Student: The target is a DUF1572 domain-containing protein from Niabella.

Target sequence: MVNLASALAQQFKEVHFTKDWVSTTSLKTQLENTNWQQATARLGAHNTIAALAFHINYYIAGIIKVLEGGELDIHDQNSFDAPAIRSAEDWEALKSRLWTDAKRFVALVAQMPADRMHLPFANKNYGSNYRNINAMIQHIYYHLGQIVLLNKLLQQPV

Starting minibinder: SEFEEIQKFDEGMTDEEKRSFNRDVLRIAEEAPDNPKAKEEIREIRKKYKVDNNPFWAGDFDDLEELVDQ

Backbone model:
């Protein structure tokens, strides 16, 4: 039986960890094929792959706090305020945080009662929990697209 | 079902349209370096999904078009 919580959790899992006929790649596929030098390479004024990975994790972590009963403390101006990545170890640490938080998020959403899914996100006028989770998933798909394109462009000769 | 009930409060997209959006974005990102019509196709995605009705998404798609020009 498919329900809304299970469907959202499955979509979130797919964008991070798996590919299938709906999604041809995942964040894990892309980022595990990106060394730390490529992840920090800058193409023009665009955000680096590492900055995008931090950005994705920032929103996931912030939403987890709200779903666990905490205060909404997401501020867009801080979403790229990443510590420097200066080594493969730094890059692996960032990726490890992303995978840990993504797995936590999947578990929280998969177990969310249906009546809670329709309640206001953060008990405020941001729309329902469903809308905010779905919007985040779609935006992660967008950033995955950016990462795919950056990986391809950074592999091309100048 | 709850799934069907949410669809009745349609904000412009069914679940199938949401999956199509995700697929379209990934497809154009993968094709863009070898696709001379990449910007045109991004603009078609913006129109198809009414991206510009949301300033948050409009800004993101502006960035994607600029990246394709690299």
């Amino acid at each position: 039986m498919v329900n809304l919580a299970s469907a959202l959790a499955q979509q979130f899992k797919e964008v991070h960890f798996t590919k299938d006929w709906v999604s041809t790649t995942s964040l894990k596929t892309q980022l595990e094929n990106t060394n730390w030098q490529q992840a920090t390479a800058r193409l023009g004024a665009h955000n680096t792959i590492a900055a995008l990975a931090f950005h994705i994790n920032y929103y996931i972590a912030g939403i987890i706090k709200v779903l666990e009963g905490g205060e909404l403390d997401i501020h867009d101006q801080n979403s790229f305020d990443a510590p420097a990545i200066r080594s493969a170890e730094d890059w692996e640490a960032l990726k490890s945080r992303l995978w840990t938080d993504a797995k936590r998020f999947v578990a929280l959403v998969a177990q969310m009662p249906a009546d809670r899914m329709h309640l206001p996100f953060a008990n405020k006028n941001y729309g329902s929990n469903y809308r905010n989770i779905n919007a985040m998933i779609q935006h992660i798909y967008y950033h995955l697209g950016q990462i795919v394109l950056l990986n391809k462009l950074l592999q091309q000769p100048v | 079902s709850e799934f069907e009930e949410i669809q009745k409060f349609d904000e412009g997209m069914t679940d199938e349209e949401k999956r199509s959006f995700n697929r379209d974005v990934l497809r154009i990102a993968e094709e863009a370096p070898d696709n001379p019509k990449a910007k045109e196709e991004i603009r078609e995605i913006r129109k198809k999904y009414k991206v510009d009705n949301n300033p948050f998404w409009a800004g993101d798609f502006d960035d994607l078009e600029e990246l394709v020009d690299q």

Tutor: All the structures and binding outcomes we discuss are computed, and none comes from an experiment.

Student: What does L26E do? The binder's L26, in helix 2, rests against the target's S23, Y141 and L144.

Tutor: Predicted affinity is far lower, and no reliable bound arrangement emerges. A charged carboxylate is probably costly to bury in this largely nonpolar patch. The starting design remains the baseline.

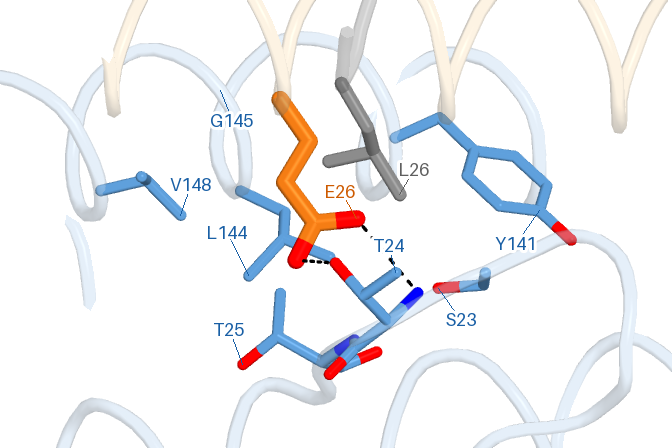
L26E near the target's S23, Y141 and L144, with the old side chain gray, the new one orange and target residues blue. These views use one predicted model apiece and draw its polar contacts as dashes; the text counts only contacts that most of the models share.

Student: And A32M? That helix 2 alanine only grazes the target's L149.

Tutor: This mutant is expected to be a much weaker binder. Its placement is uncertain too, so I can only suggest that methionine needs more room than the site offers.

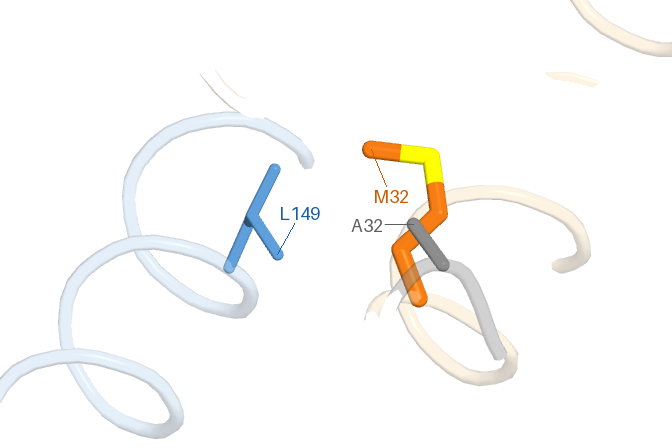
A32M beside the target's L149.

Student: In N22L, the original asparagine lies against the target's Y141. How does leucine compare?

Tutor: It is predicted to bind worse. Leucine touches the target's Q138 and Y141, but the binder's W57 loses contact with the target's Q138 and H139. The swap may unsettle neighboring interactions.

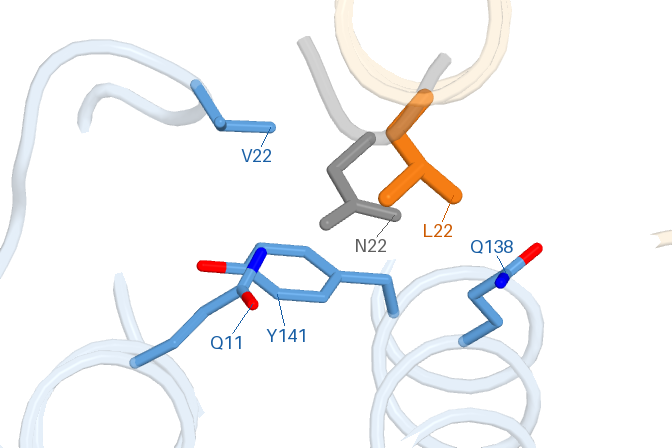
N22L with the target's Q138 and Y141.

Student: What about F3Y? The phenylalanine, in helix 1, has no consistent contact with the target.

Tutor: The edit is predicted to improve binding, and it joins the baseline. Tyrosine nestles among the target's Y59, I74 and F121, hydrogen-bonds to N132 and makes a backbone hydrogen bond with D76. A ring with a polar tip seems to suit this hydrophobic site with a polar partner nearby.

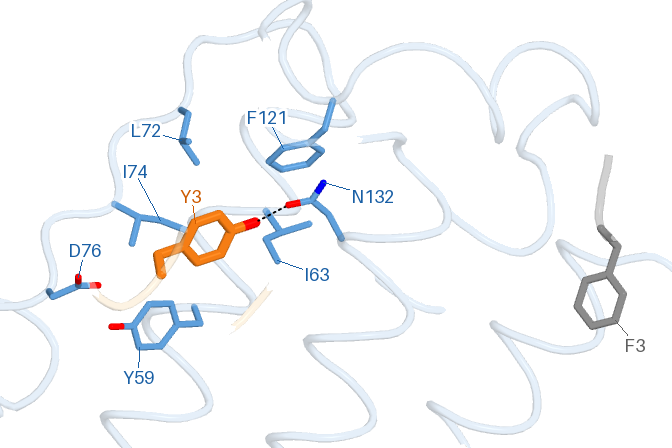
F3Y among the target's Y59, I74, D76, F121 and N132, with the old binder overlaid on the new pose.

Student: K18M changes a helix 2 lysine that hydrogen-bonds to the target's Y130 and touches N134 and Q138. What happens?

Tutor: Predicted affinity is lower. Methionine still reaches N134 and Q138, but it cannot donate a hydrogen bond to Y130, which likely explains the loss.

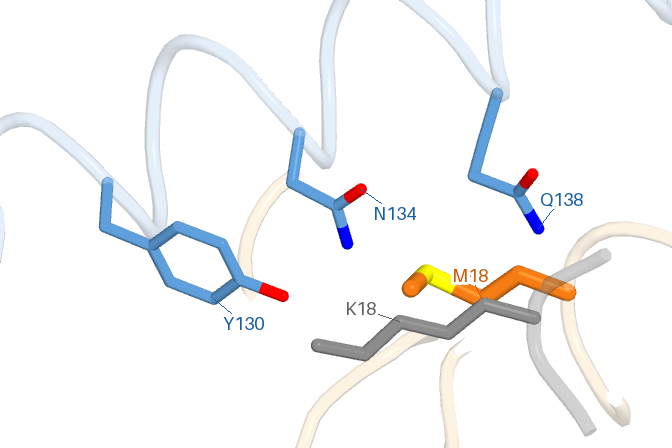
K18M with the target's Y130, N134 and Q138.

Student: Consider Y3W+N22R+A29V+L67R. The binder's Y3 sits in its aromatic site, while N22 touches the target's Q138 and Y141, A29 meets G145, and L67 contacts H46, L149 and L150.

Tutor: The combination is predicted to be very harmful, and it yields no dependable pose. Every edit adds bulk, and one puts a charge beside the target's leucines, but we cannot single out a cause.

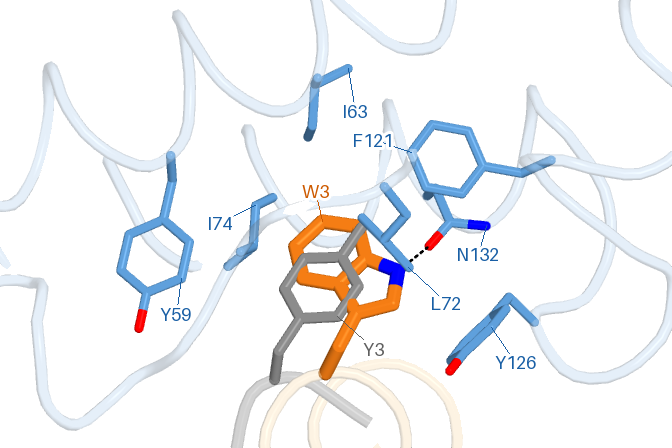
Y3W near the target's Y59, I74, F121 and N132.

Student: How does Y3F+N22F+E44K+W57K fare? Beyond positions 3 and 22, it changes E44, which has no lasting target contact, and W57, which lies against the target's Q138, H139 and Y142.

Tutor: It is predicted to bind much worse. The binder shifts, K44 and K57 make no stable contact, and F3 lacks the hydrogen bond to the target's N132, although both phenylalanines find aromatic neighbors. Losing tryptophan's broad surface is one plausible contributor.

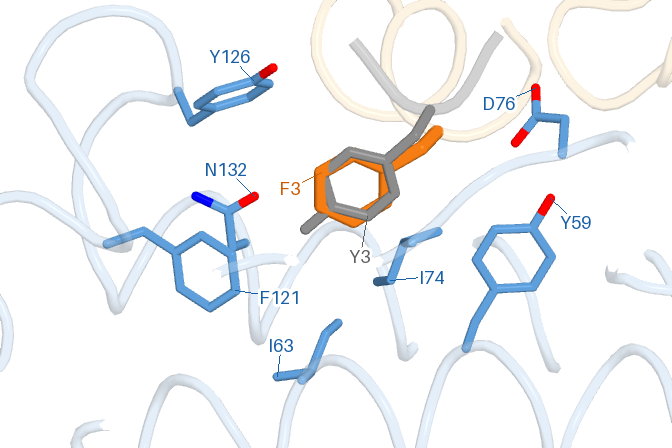
Y3F with the target's Y59, I63, I74, Y126 and N132.

Student: And Y3F+Q7I+K18Y+E66D? In the baseline, Y3 bonds to the target's N132 and K18 to Y130. Q7 touches N132 and has a backbone hydrogen bond with R131, and E66 just brushes H46.

Tutor: Predicted affinity is again far lower. F3 stays in the hydrophobic site, I7 adds contact with the target's Y126, and D66 changes little. However, the bonds from positions 3 and 18 to the target's N132 and Y130 both vanish, which may matter, though these edits are not separated.

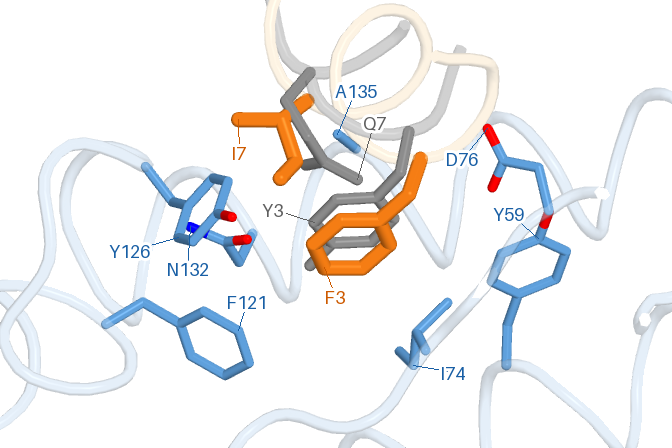
Y3F and Q7I near the target's Y59, I74, F121, Y126 and N132.

Student: What of E30S+D60E? The binder's E30 hydrogen-bonds to the target's T24, touches V148 and has a backbone bond with K152. D60 hydrogen-bonds to H139 and engages Y142.

Tutor: The pair is predicted to be helpful and is carried forward. S30 keeps only the bond with the target's K152, and E60 keeps only the Y142 interactions. Elsewhere, the binder's Y3 reaches the target's Y126, I6 reaches A135, and N22 bonds to Q11. The edited residues themselves lose contacts, so the gain has no clear explanation.

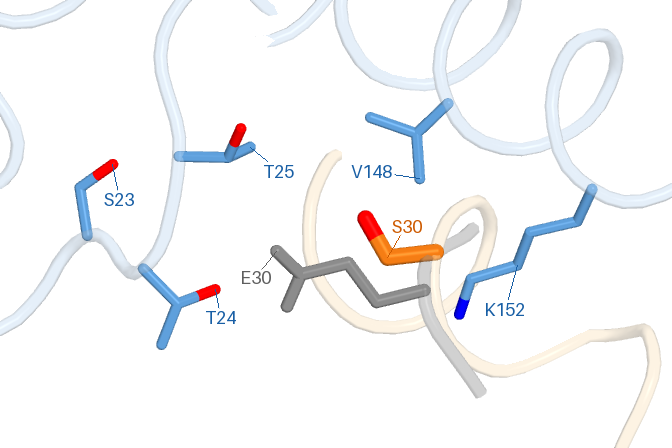
E30S near the target's T24, V148 and K152.

Student: Take E4N+D10E+N22F+L67D. The binder's E4, D10 and N22 hydrogen-bond to the target's Y126, N134 and Q11, respectively, and L67 leans on H46, L149, L150 and L153.

Tutor: This is expected to be a far weaker binder. The pose moves and those hydrogen bonds disappear. D67 bonds to the target's H46 but leaves the leucines, a poor chemical match for its charge. Any of these changes could contribute.

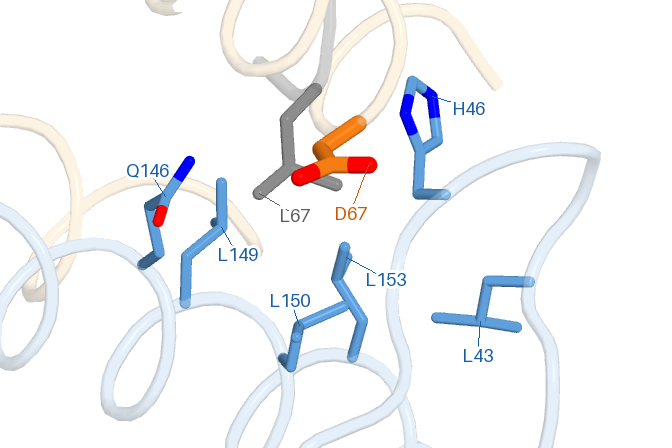
L67D with the target's H46, L149, L150 and L153.

Student: What does Q7V do alone? The glutamine has a backbone hydrogen bond with the target's R131.

Tutor: Predicted affinity is higher, so V7 enters the baseline. Valine fits against the target's R131, N132 and A135, and the binder's D10 gains a salt bridge to R131. A compact nonpolar group may help helix 1 settle here.

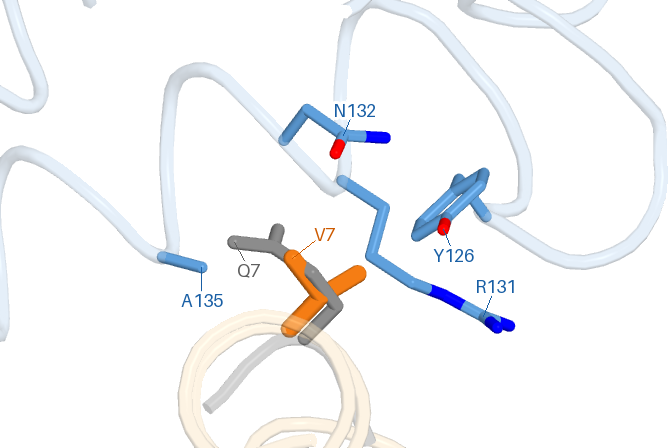
Q7V with the target's R131, N132 and A135.

Student: And N22H? The asparagine now bonds to the target's Q11 and touches Q138 and Y141.

Tutor: The edit is predicted to impair binding severely. Histidine retains Q138 and Y141 but loses the Q11 bond. The links from the binder's D10 to the target's R131 and from K18 to Y130 also go, suggesting that the ring disturbs this baseline's polar network.

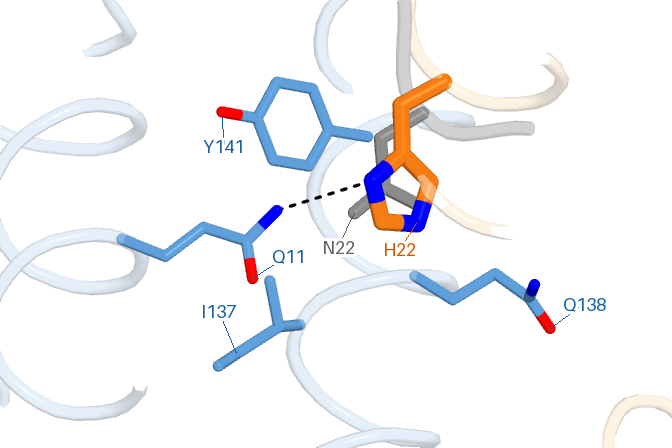
N22H near the target's Q11, Q138 and Y141.

Student: A29L changes the alanine facing the target's G145. What is the result?

Tutor: The mutant is predicted to bind much worse, even though leucine keeps G145 and also reaches L149. The contacts don't show why. A glycine lets a facing helix come very close, so a larger side chain may strain that fit.

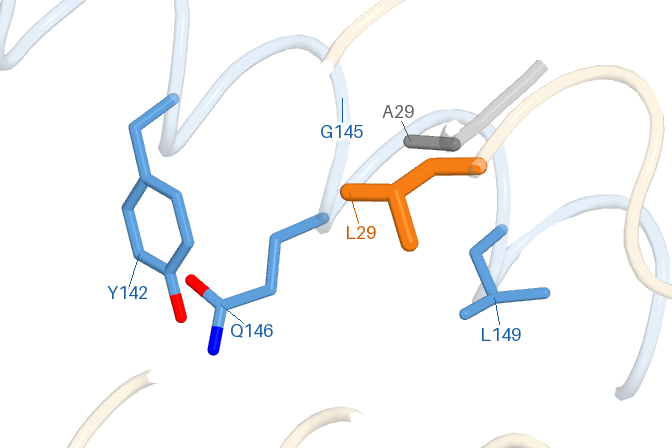
A29L with the target's G145 and L149.

Student: What about N22Y, replacing that same asparagine beside the target's Q11, Q138 and Y141?

Tutor: It is expected to be a weaker binder. Tyrosine touches Q11 and Y141, but the Q11 hydrogen bond and the Q138 contact are gone, as is the salt bridge from the binder's D10. Extra surface apparently does not compensate.

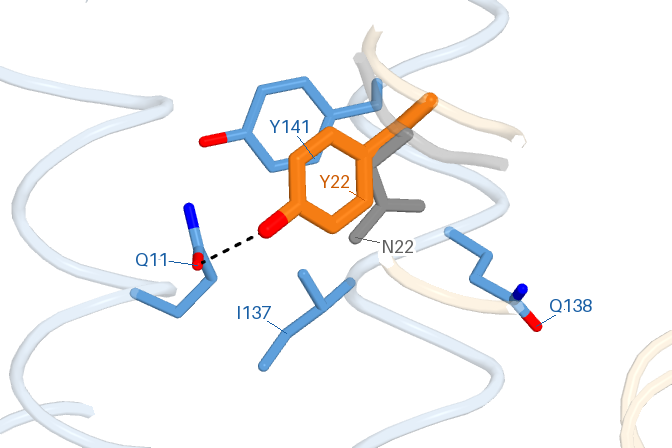
N22Y beside the target's Q11, Q138 and Y141.

Student: How about Y3R+R19M? The binder's Y3 now contacts the target's Y59, I63, I74, F121, Y126 and M136, with bonds to D76 and N132. R19 touches Q11.

Tutor: Together they are predicted to be highly harmful. R3 retains only the target's Y126, and M19 scarcely reaches Q11. Vacating the hydrophobic site is the likelier cause, though R19M may share the cost.

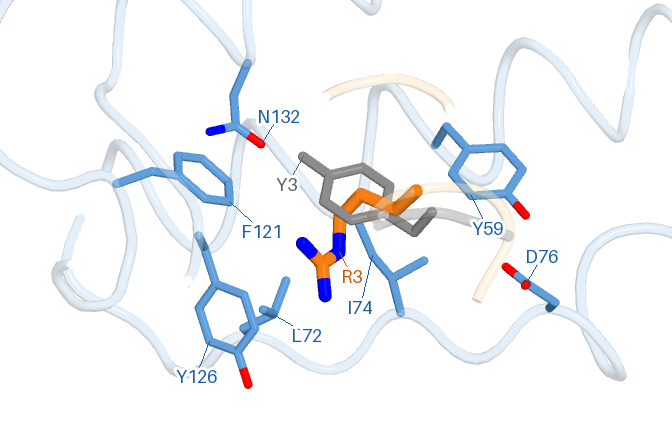
Y3R near the target's Y59, I74, F121, Y126 and N132.

Student: And K18R+N22H+L26V+F56V? The binder's K18 bonds to the target's Y130, N22 bonds to Q11, L26 rests on Y141 and L144, and F56 touches H139.

Tutor: This mutant is predicted to bind better and becomes the baseline. R18 keeps the bond to the target's Y130 and adds N134 and Q138. H22 and the binder's D10 now both hydrogen-bond to Q138. V26 meets the target's S23 and L144, while V56 has no persistent contact. Since N22H alone lowers predicted affinity sharply, its effect seems to depend on its companions. Perhaps the smaller V26 makes room, but no single edit can take the credit.

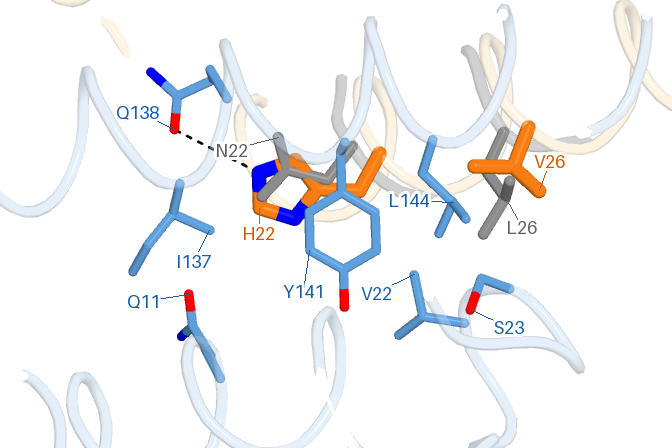
L26V and N22H with the target's S23, Q138, Y141 and L144.

Student: Which design is best overall?

Tutor: That last one, carrying F3Y+Q7V+K18R+N22H+L26V+E30S+F56V+D60E. Its predicted affinity is far higher than the starting design's, and its interface is modelled with confidence.

Final sequence: SEYEEIVKFDEGMTDEERRSFHRDVVRIASEAPDNPKAKEEIREIRKKYKVDNNPVWAGEFDDLEELVDQ

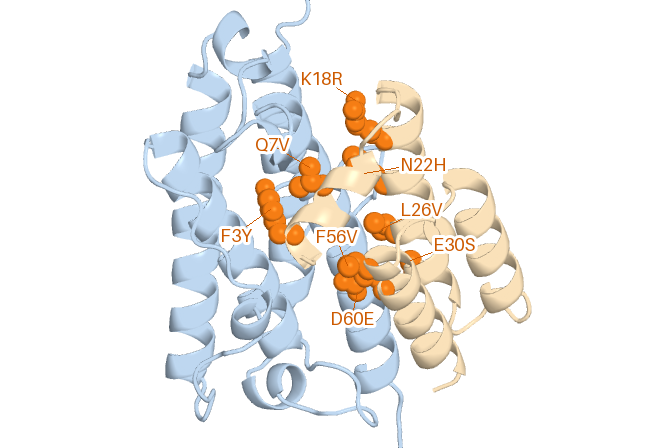
The final complex, with the target pale blue, the binder pale orange and side chains that differ from the start as orange spheres.

Student: So what does this target want from a binder?

Tutor: In helix 1, the predictions favor tyrosine at position 3, filling the target's site around Y59, I74 and F121 while bonding to N132, and a compact valine at 7 beside A135.

In helix 2, they favor lysine or arginine at 18 to bond with the target's Y130, a nonpolar residue at 26 against L144, and alanines at 29 and 32, facing G145 and L149. Position 22 depends on context: asparagine beats each single replacement, while histidine succeeds only alongside other edits.

In helix 4, the binder's W57, E60, F61 and L64 gather around the target's Y142, and L67 covers L149 and L150. Keeping W57 and L67 looks prudent, although both are replaced only in combinations.

The predictions argue against charge at 26, and probably at 3, 57 and 67, against bulk at 29 and 32, and against giving up the hydrogen bond from position 18.